# A minibinder for biotin carboxyl carrier protein

Our target was the biotin carboxyl carrier protein of acetyl-CoA carboxylase from Ichthyocystis.

Target sequence: MDLKKLKKLIDMVESSAIAELEITEGEEKIRIVKIPPLQNQLVSIPANLSSRDYVVSANPPVTRDLSSAPELDVEVVQDFIIRSPMVGTFYRSPAPGQPPFVSVGASVKAGDVLCILEAMKLLNEIEAECSGVIKSIFVEDGEPVEFNQPLFSLC

Starting binder: SALFRETARFIYRLLRLLLSQPGVKRLRIRIRLLSGVPFPFTPRIREPPESEAEREEMIESAYLFGAAQLRRAMERAARAAANQ

The predicted pose of the binder on its target:
């Protein structure tokens, strides 16, 4: 990557709402991190450092859950469905002949790669949106998928 | 929203900058917003485009994927904020 392209990338990041941009091209890696504006810090320091003005209790209507507090086993969010963001071909492995990224029963964390969707000579990695255990895989390796089609369920 | 449109425009400009060069083989991109919202956007080129028309289709495909992932990430973050 030449210096003109790098400068253009830096200018684009500075003029955007992007905090961090990382690009890997072959074995080269470029990481641009934008320092948050001091304006946010100034506003929060002089006026709102008194944490009592924002009542923390506003976040937990969950005090009701104390009546059901010993239930680590909150069953209502059992099936989180990960859906395809694109039309393409579903692949379970990073390359032919490789083991799949995940299998039913595997534990995953947010950001773990679950599969690849291919379209127009691009391979797009689909990452877990949250932590959990793979309950079901709804698509077979090499099958086409449509927009919003269920791919995985987590529990 | 204006944030979605500005960020989607950034993604498009980025993809045109990176994918318009001949010989690009393996390209991975990761983006984090100022709001702290992460969104997965890791396109990788399987094989280079054989024509300008194919390159344009590749750029459009990558853009649609990135925009869809951005929208989903922003909707998820907005829902979480509303529940706080």
């Amino acid at each position: 990557m030449d210096l003109k392209k790098l400068k253009k990338l830096i200018d684009m990041v500075e003029s955007s709402a992007i905090a961090e941009l990382e690009i890997t091209e072959g074995e080269e890696k470029i990481r641009i991190v934008k320092i948050p504006p001091l304006q946010n810090q100034l506003v929060s320091i002089p006026a709102n450092l008194s944490s009592r003005d924002y009542v923390v209790s506003a976040n937990p209507p969950v005090t009701r859950d104390l009546s059901s507090a010993p239930e680590l086993d909150v069953e209502v969010v059992q099936d989180f469905i990960i859906r395809s963001p694109m039309v393409g071909t579903f692949y379970r492995s990073p390359a032919p002949g490789q083991p799949p990224f995940v299998s039913v029963g595997a534990s995953v964390k947010a950001g773990d790669v679950l599969c690849i969707l291919e379209a127009m000579k691009l391979l797009n990695e689909i990452e877990a949106e949250c932590s959990g255990v793979i309950k079901s895989i709804f698509v077979e390796d090499g099958e086409p998928v449509e927009f919003n089609q269920p791919l995985f369920s987590l529990c | 929203s204006a944030l979605f449109r500005e960020t989607a425009r950034f993604i498009y400009r980025l993809l045109r900058l990176l994918l318009s060069q001949p010989g690009v083989k393996r390209l991975r991109i990761r983006i984090r917003l100022l709001s702290g919202v992460p969104f997965p956007f890791t396109p990788r080129i399987r094989e280079p485009p054989e024509s300008e028309a194919e390159r344009e289709e590749m750029i459009e495909s990558a853009y649609l994927f990135g925009a869809a992932q951005l929208r989903r990430a922003m909707e998820r973050a907005a829902r979480a904020a509303a529940n706080q």

All structures and binding effects here are computed predictions that no experiment has checked.

## The strands and the contacts around target Lys121

We began with three binder mutations: isoleucine 31 to valine, glutamate 47 to glutamine and methionine 58 to phenylalanine. Predicted affinity fell. Val31 still touched target Ile18, but neutral Gln47 gave up the salt bridge to target Lys121. Phe58 lay against that lysine, where methionine had met target Leu122.

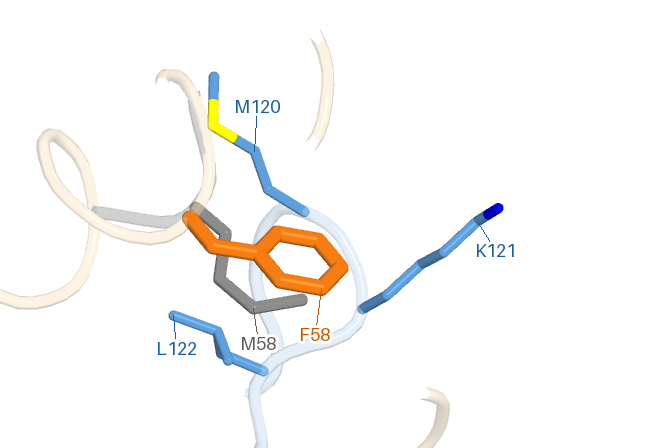
Methionine 58 to phenylalanine near target Met120, Lys121 and Leu122, with the old side chain gray, the new one orange and the target blue. The close-ups each come from a single predicted structure, whose polar contacts are dashed; the description keeps to bonds found in a majority of the models.

Back on the starting design, threonine 42 to histidine, glutamate 50 to tryptophan and glutamine 69 to valine gave a predicted loss. Position 42 moved its hydrogen bond from target Glu125 to Glu127, and Val69 stayed on target Pro85. Target Lys121 lost its salt bridges to binder positions 47 and 50, which tryptophan packing may not have repaid.

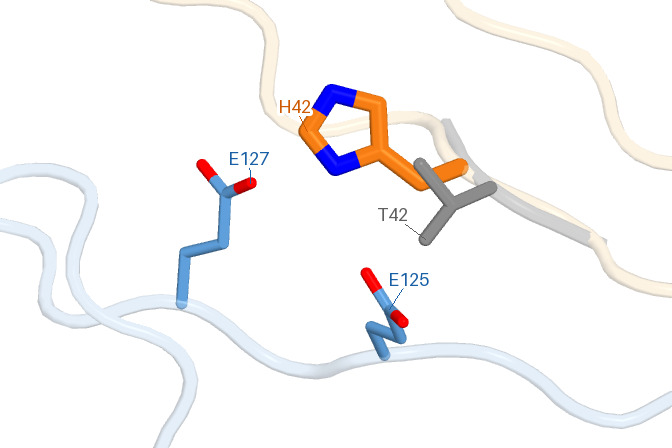
Threonine 42 to histidine, with target Glu125 and Glu127.

The next mutant took arginine 32 to tyrosine, arginine 44 to tyrosine and glutamate 47 to aspartate. By the model, it was less likely to bind. Both tyrosines preserved the backbone pairing, but Tyr32 offered target Glu20 no positive charge, and the shorter Asp47 scarcely reached target Lys121.

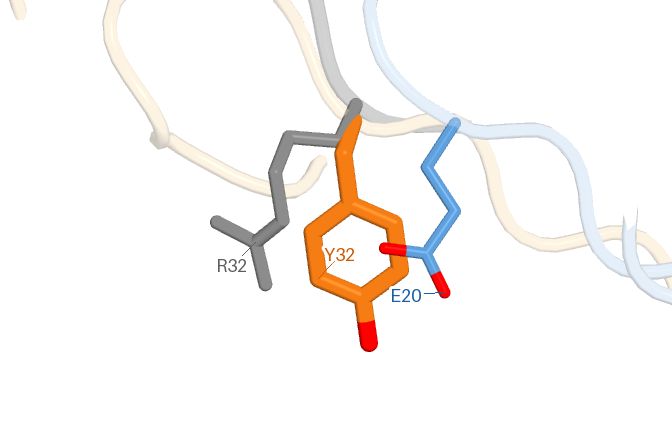
Arginine 32 to tyrosine beside target Glu20.

With isoleucine 31 to tyrosine, arginine 32 to asparagine and arginine 46 to asparagine, predicted affinity fell sharply. Tyr31 added contact with target Leu21, but the arginines' salt bridges to target Glu20 and Glu118 vanished. Target Lys121 also lost its hold on binder residues 46 and 47, so the damage was probably shared.

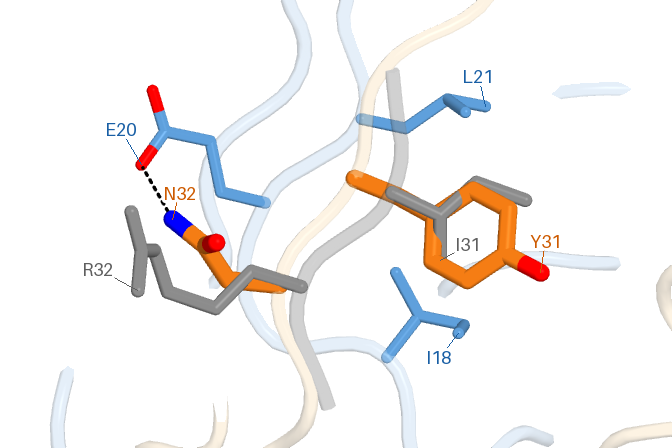
Arginine 32 to asparagine and isoleucine 31 to tyrosine, with target Ile18, Glu20 and Leu21.

Arginine 26 to serine, alone, brought a predicted gain. Arginine had bonded to target Gly26 only through its backbone. Serine kept that bond and added one from its hydroxyl, suggesting that a short polar side chain suited this end of the first strand. This became the best design so far.

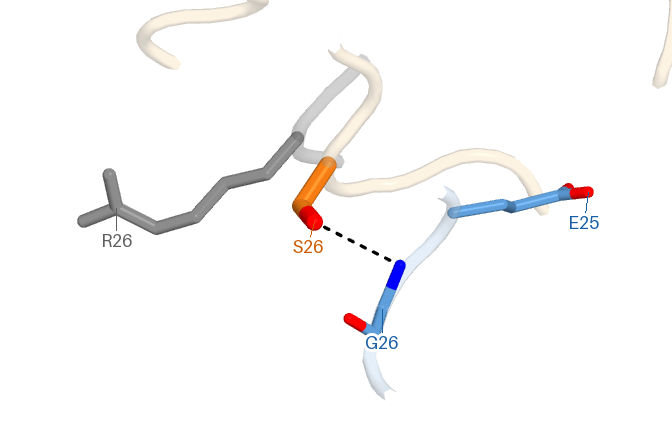
Arginine 26 to serine near target Glu25 and Gly26.

## The helices and the neighboring strands

On that background, alanine 62 to isoleucine lowered predicted affinity. The larger residue in the second helix packed against target Leu122, which alanine had only grazed. But binder Met58 and Ser61 lost touch with target Lys121 and Met120, respectively, perhaps displaced by the added bulk.

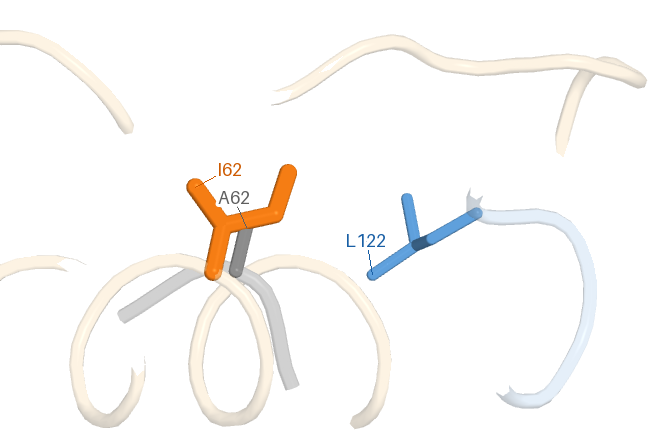
Alanine 62 to isoleucine beside target Leu122.

Leucine 18 to valine left predicted affinity about the same, and we stayed with leucine. Valine merely brushed target Met1 and Ile23, so leucine's closer packing on Ile23 apparently contributed little.

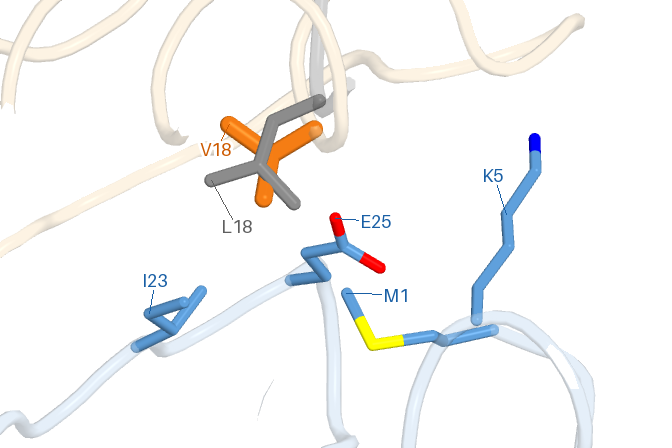
Leucine 18 to valine, with target Met1, Lys5, Ile23 and Glu25.

Then came arginine 30 to glutamate, proline 43 to isoleucine and arginine 72 to phenylalanine. This mutant was more likely to bind, by the model. Ile43 gained hydrophobic packing on target Leu122, binder Thr42 paired its backbone with target Glu125, and binder Arg28 took over Arg30's salt bridge to target Glu127.

There were apparent costs too. Glu30 sat near the like charge of target Glu22, Ser26 lost its extra hydrogen bond, and Phe72 kept target Pro85 but shed arginine's hydrogen bonds. We could credit no single mutation, and all three entered the best design so far.

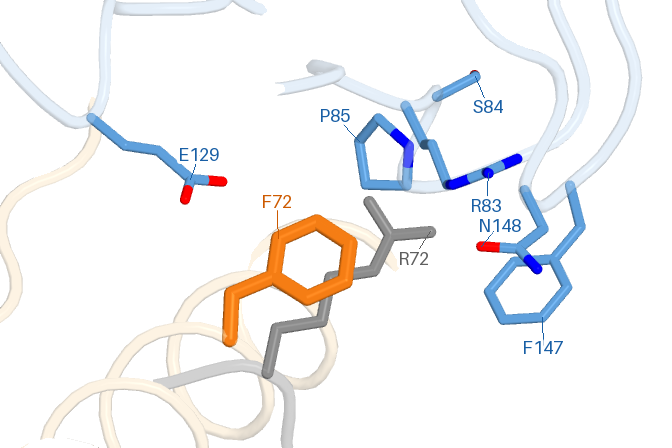
Arginine 72 to phenylalanine, with target Arg83, Ser84, Pro85, Glu129, Phe147 and Asn148.

For leucine 18 to phenylalanine, the result was a predicted loss. The ring reached beyond target Ile23 to Lys5 and Glu25, while binder Leu27 lost contact with that glutamate. Since valine had been tolerated, this spot in the first helix seemed more sensitive to extra bulk than to trimming.

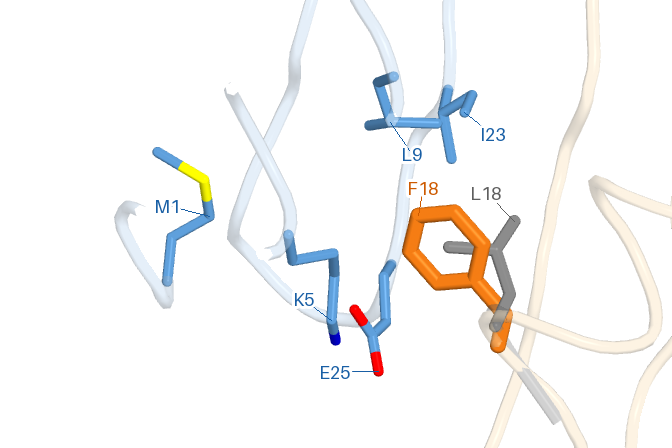
Leucine 18 to phenylalanine among target Met1, Lys5, Leu9, Ile23 and Glu25.

Leucine 3 to valine, glutamate 30 to aspartate and glutamate 57 to methionine made little predicted difference and were not kept. Position 3 had hardly touched the target, and Asp30 preserved both the backbone pairing and the like charge beside target Glu22. Met57 settled against target Met120 without evident net benefit.

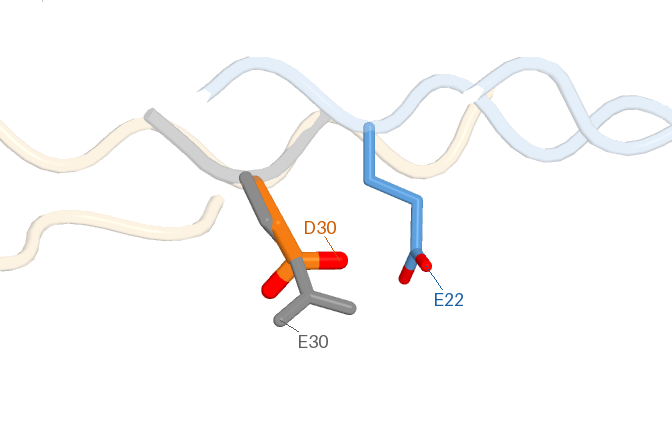
Glutamate 30 to aspartate beside target Glu22.

When arginine 13 to glutamate joined serine 61 to isoleucine, predicted affinity dropped. Glu13 still met target Met12, and Ile61 kept target Met120 while adding Leu122. These contacts did not explain the loss.

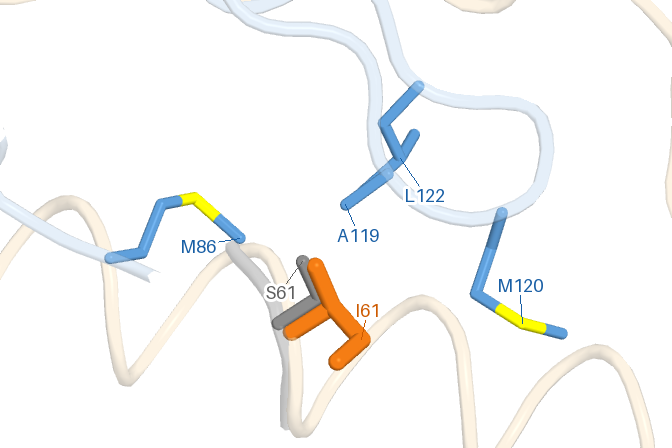
Serine 61 to isoleucine, with target Met86, Ala119, Met120 and Leu122.

## The target's glutamates and hydrophobic patches

Arginine 28 to glutamine, with leucine 33 to valine, made binding less likely in the model. Position 33 only skimmed the target either way. Gln28 retained its backbone bond to target Thr24 but lost the side-chain packing there and the salt bridge to target Glu127, the likelier source of trouble.

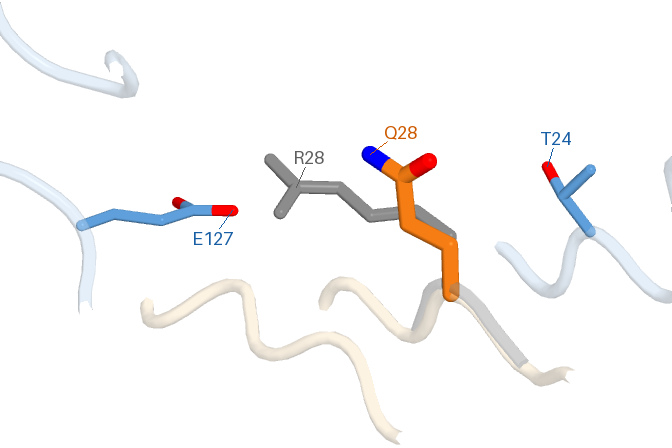
Arginine 28 to glutamine, with target Thr24 and Glu127.

We next saw proline 40 to alanine, phenylalanine 65 to leucine and arginine 76 to glutamine. The predicted loss was large. Ala40 gave up just a glancing contact. Phe65 had covered target Pro85, Met86, Asn124 and Ile126, and the smaller leucine let go of Met86 and Ile126. Gln76 also forfeited the salt bridge to target Glu129. Either of these second-helix changes could have mattered.

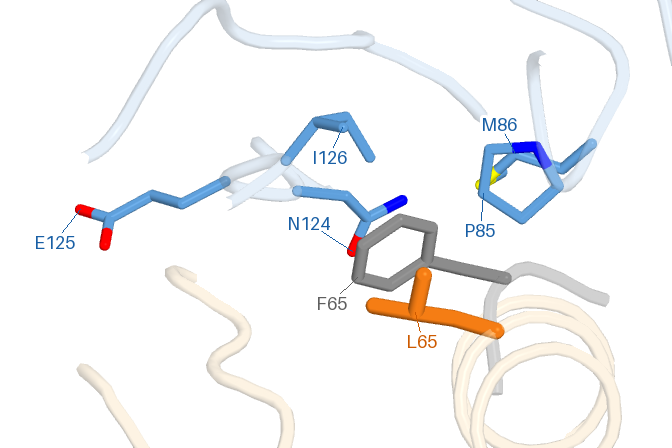
Phenylalanine 65 to leucine, with target Pro85, Met86, Asn124, Glu125 and Ile126.

Predicted affinity declined with isoleucine 31 to threonine and isoleucine 43 to leucine. Small, polar Thr31 barely reached target Ile18 and Leu21, where isoleucine had packed, and Leu43 drew back from target Leu122. Both strands had loosened their hydrophobic contacts, a plausible cause.

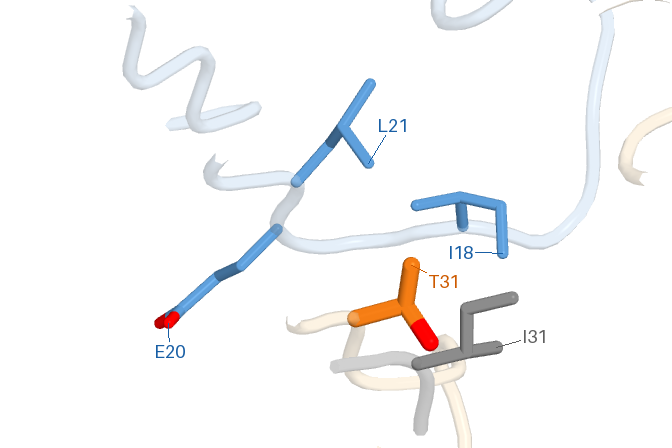
Isoleucine 31 to threonine, with target Ile18, Glu20 and Leu21.

Glutamate 30 to arginine, together with glutamate 52 to aspartate, produced a predicted loss. Position 52 had no lasting target contact in either form. Arg30 removed the like-charge pairing with target Glu22 and reclaimed target Glu127, but binder Arg28 lost that partner. The two arginines may have competed for it.

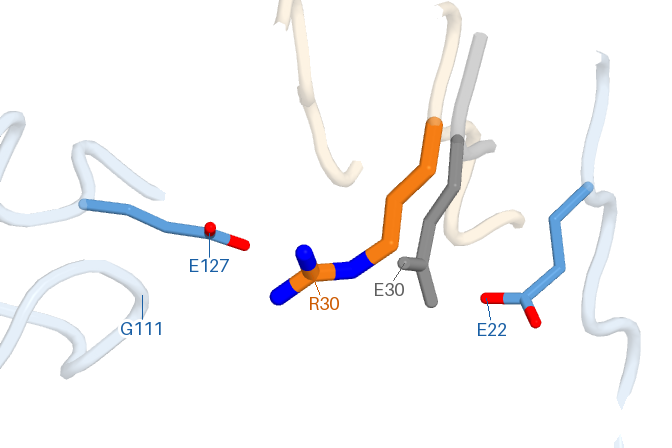
Glutamate 30 to arginine, with target Glu22, Gly111 and Glu127.

With proline 40 to alanine and phenylalanine 72 to arginine, predicted affinity rose. Ala40 stood clear of the target, and binder Ile43 slipped off target Leu122. Arg72 stayed on target Pro85, regained hydrogen bonds to the backbone of target Arg83 and Ser84, and now formed a salt bridge with target Glu129. Those polar contacts plausibly helped, though neither mutation was tested alone. Both were kept.

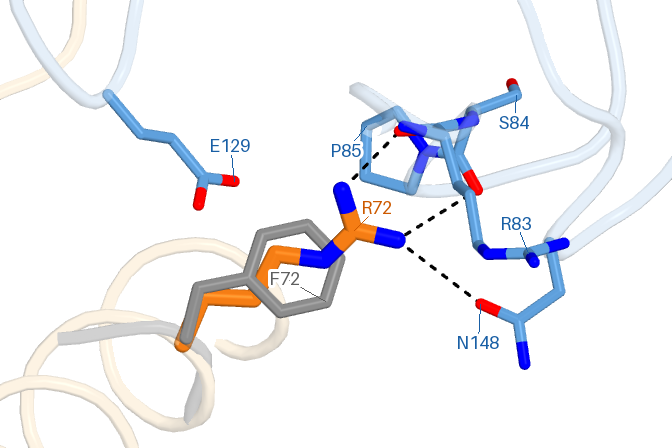
Phenylalanine 72 to arginine, with target Arg83, Ser84, Pro85, Glu129 and Asn148.

## The whole interface

That mutant was the best overall, with a confidently modeled interface and a large predicted gain over the start. It carried serine 26, glutamate 30, alanine 40 and isoleucine 43.

Final binder: SALFRETARFIYRLLRLLLSQPGVKSLRIEIRLLSGVPFAFTIRIREPPESEAEREEMIESAYLFGAAQLRRAMERAARAAANQ

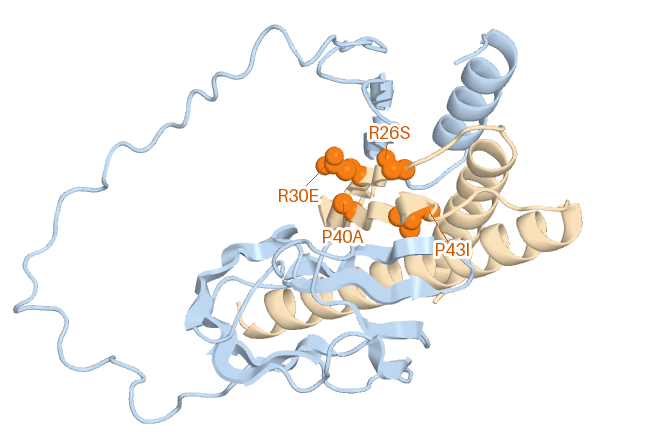
The final complex, with the target pale blue, the binder pale orange and side chains that differ from the start as orange spheres.

So what does this target want? The predictions favor two binder strands pairing with its backbone, along target Ala17 to Thr24 and Lys121 to Glu125. They favor binder arginines at 28, 32, 46, 72 and 76 facing target Glu127, Glu20, Glu118 and Glu129, and binder glutamates at 47 and 54 reaching target Lys121. Hydrophobic packing came from binder Phe10 and Ile31 on target Ile18 and Leu21, and from binder Phe65 on the patch around target Pro85. Much of this rested on combined mutations or on positions never varied.

On the binder, the predictions also favor serine at 26 and, tentatively, an acidic residue at 30 that leaves target Glu127 to Arg28. They argue against extra bulk at 18 and 62 and, less directly, against shrinking Ile31 or Phe65 or replacing the side chains that made those salt bridges.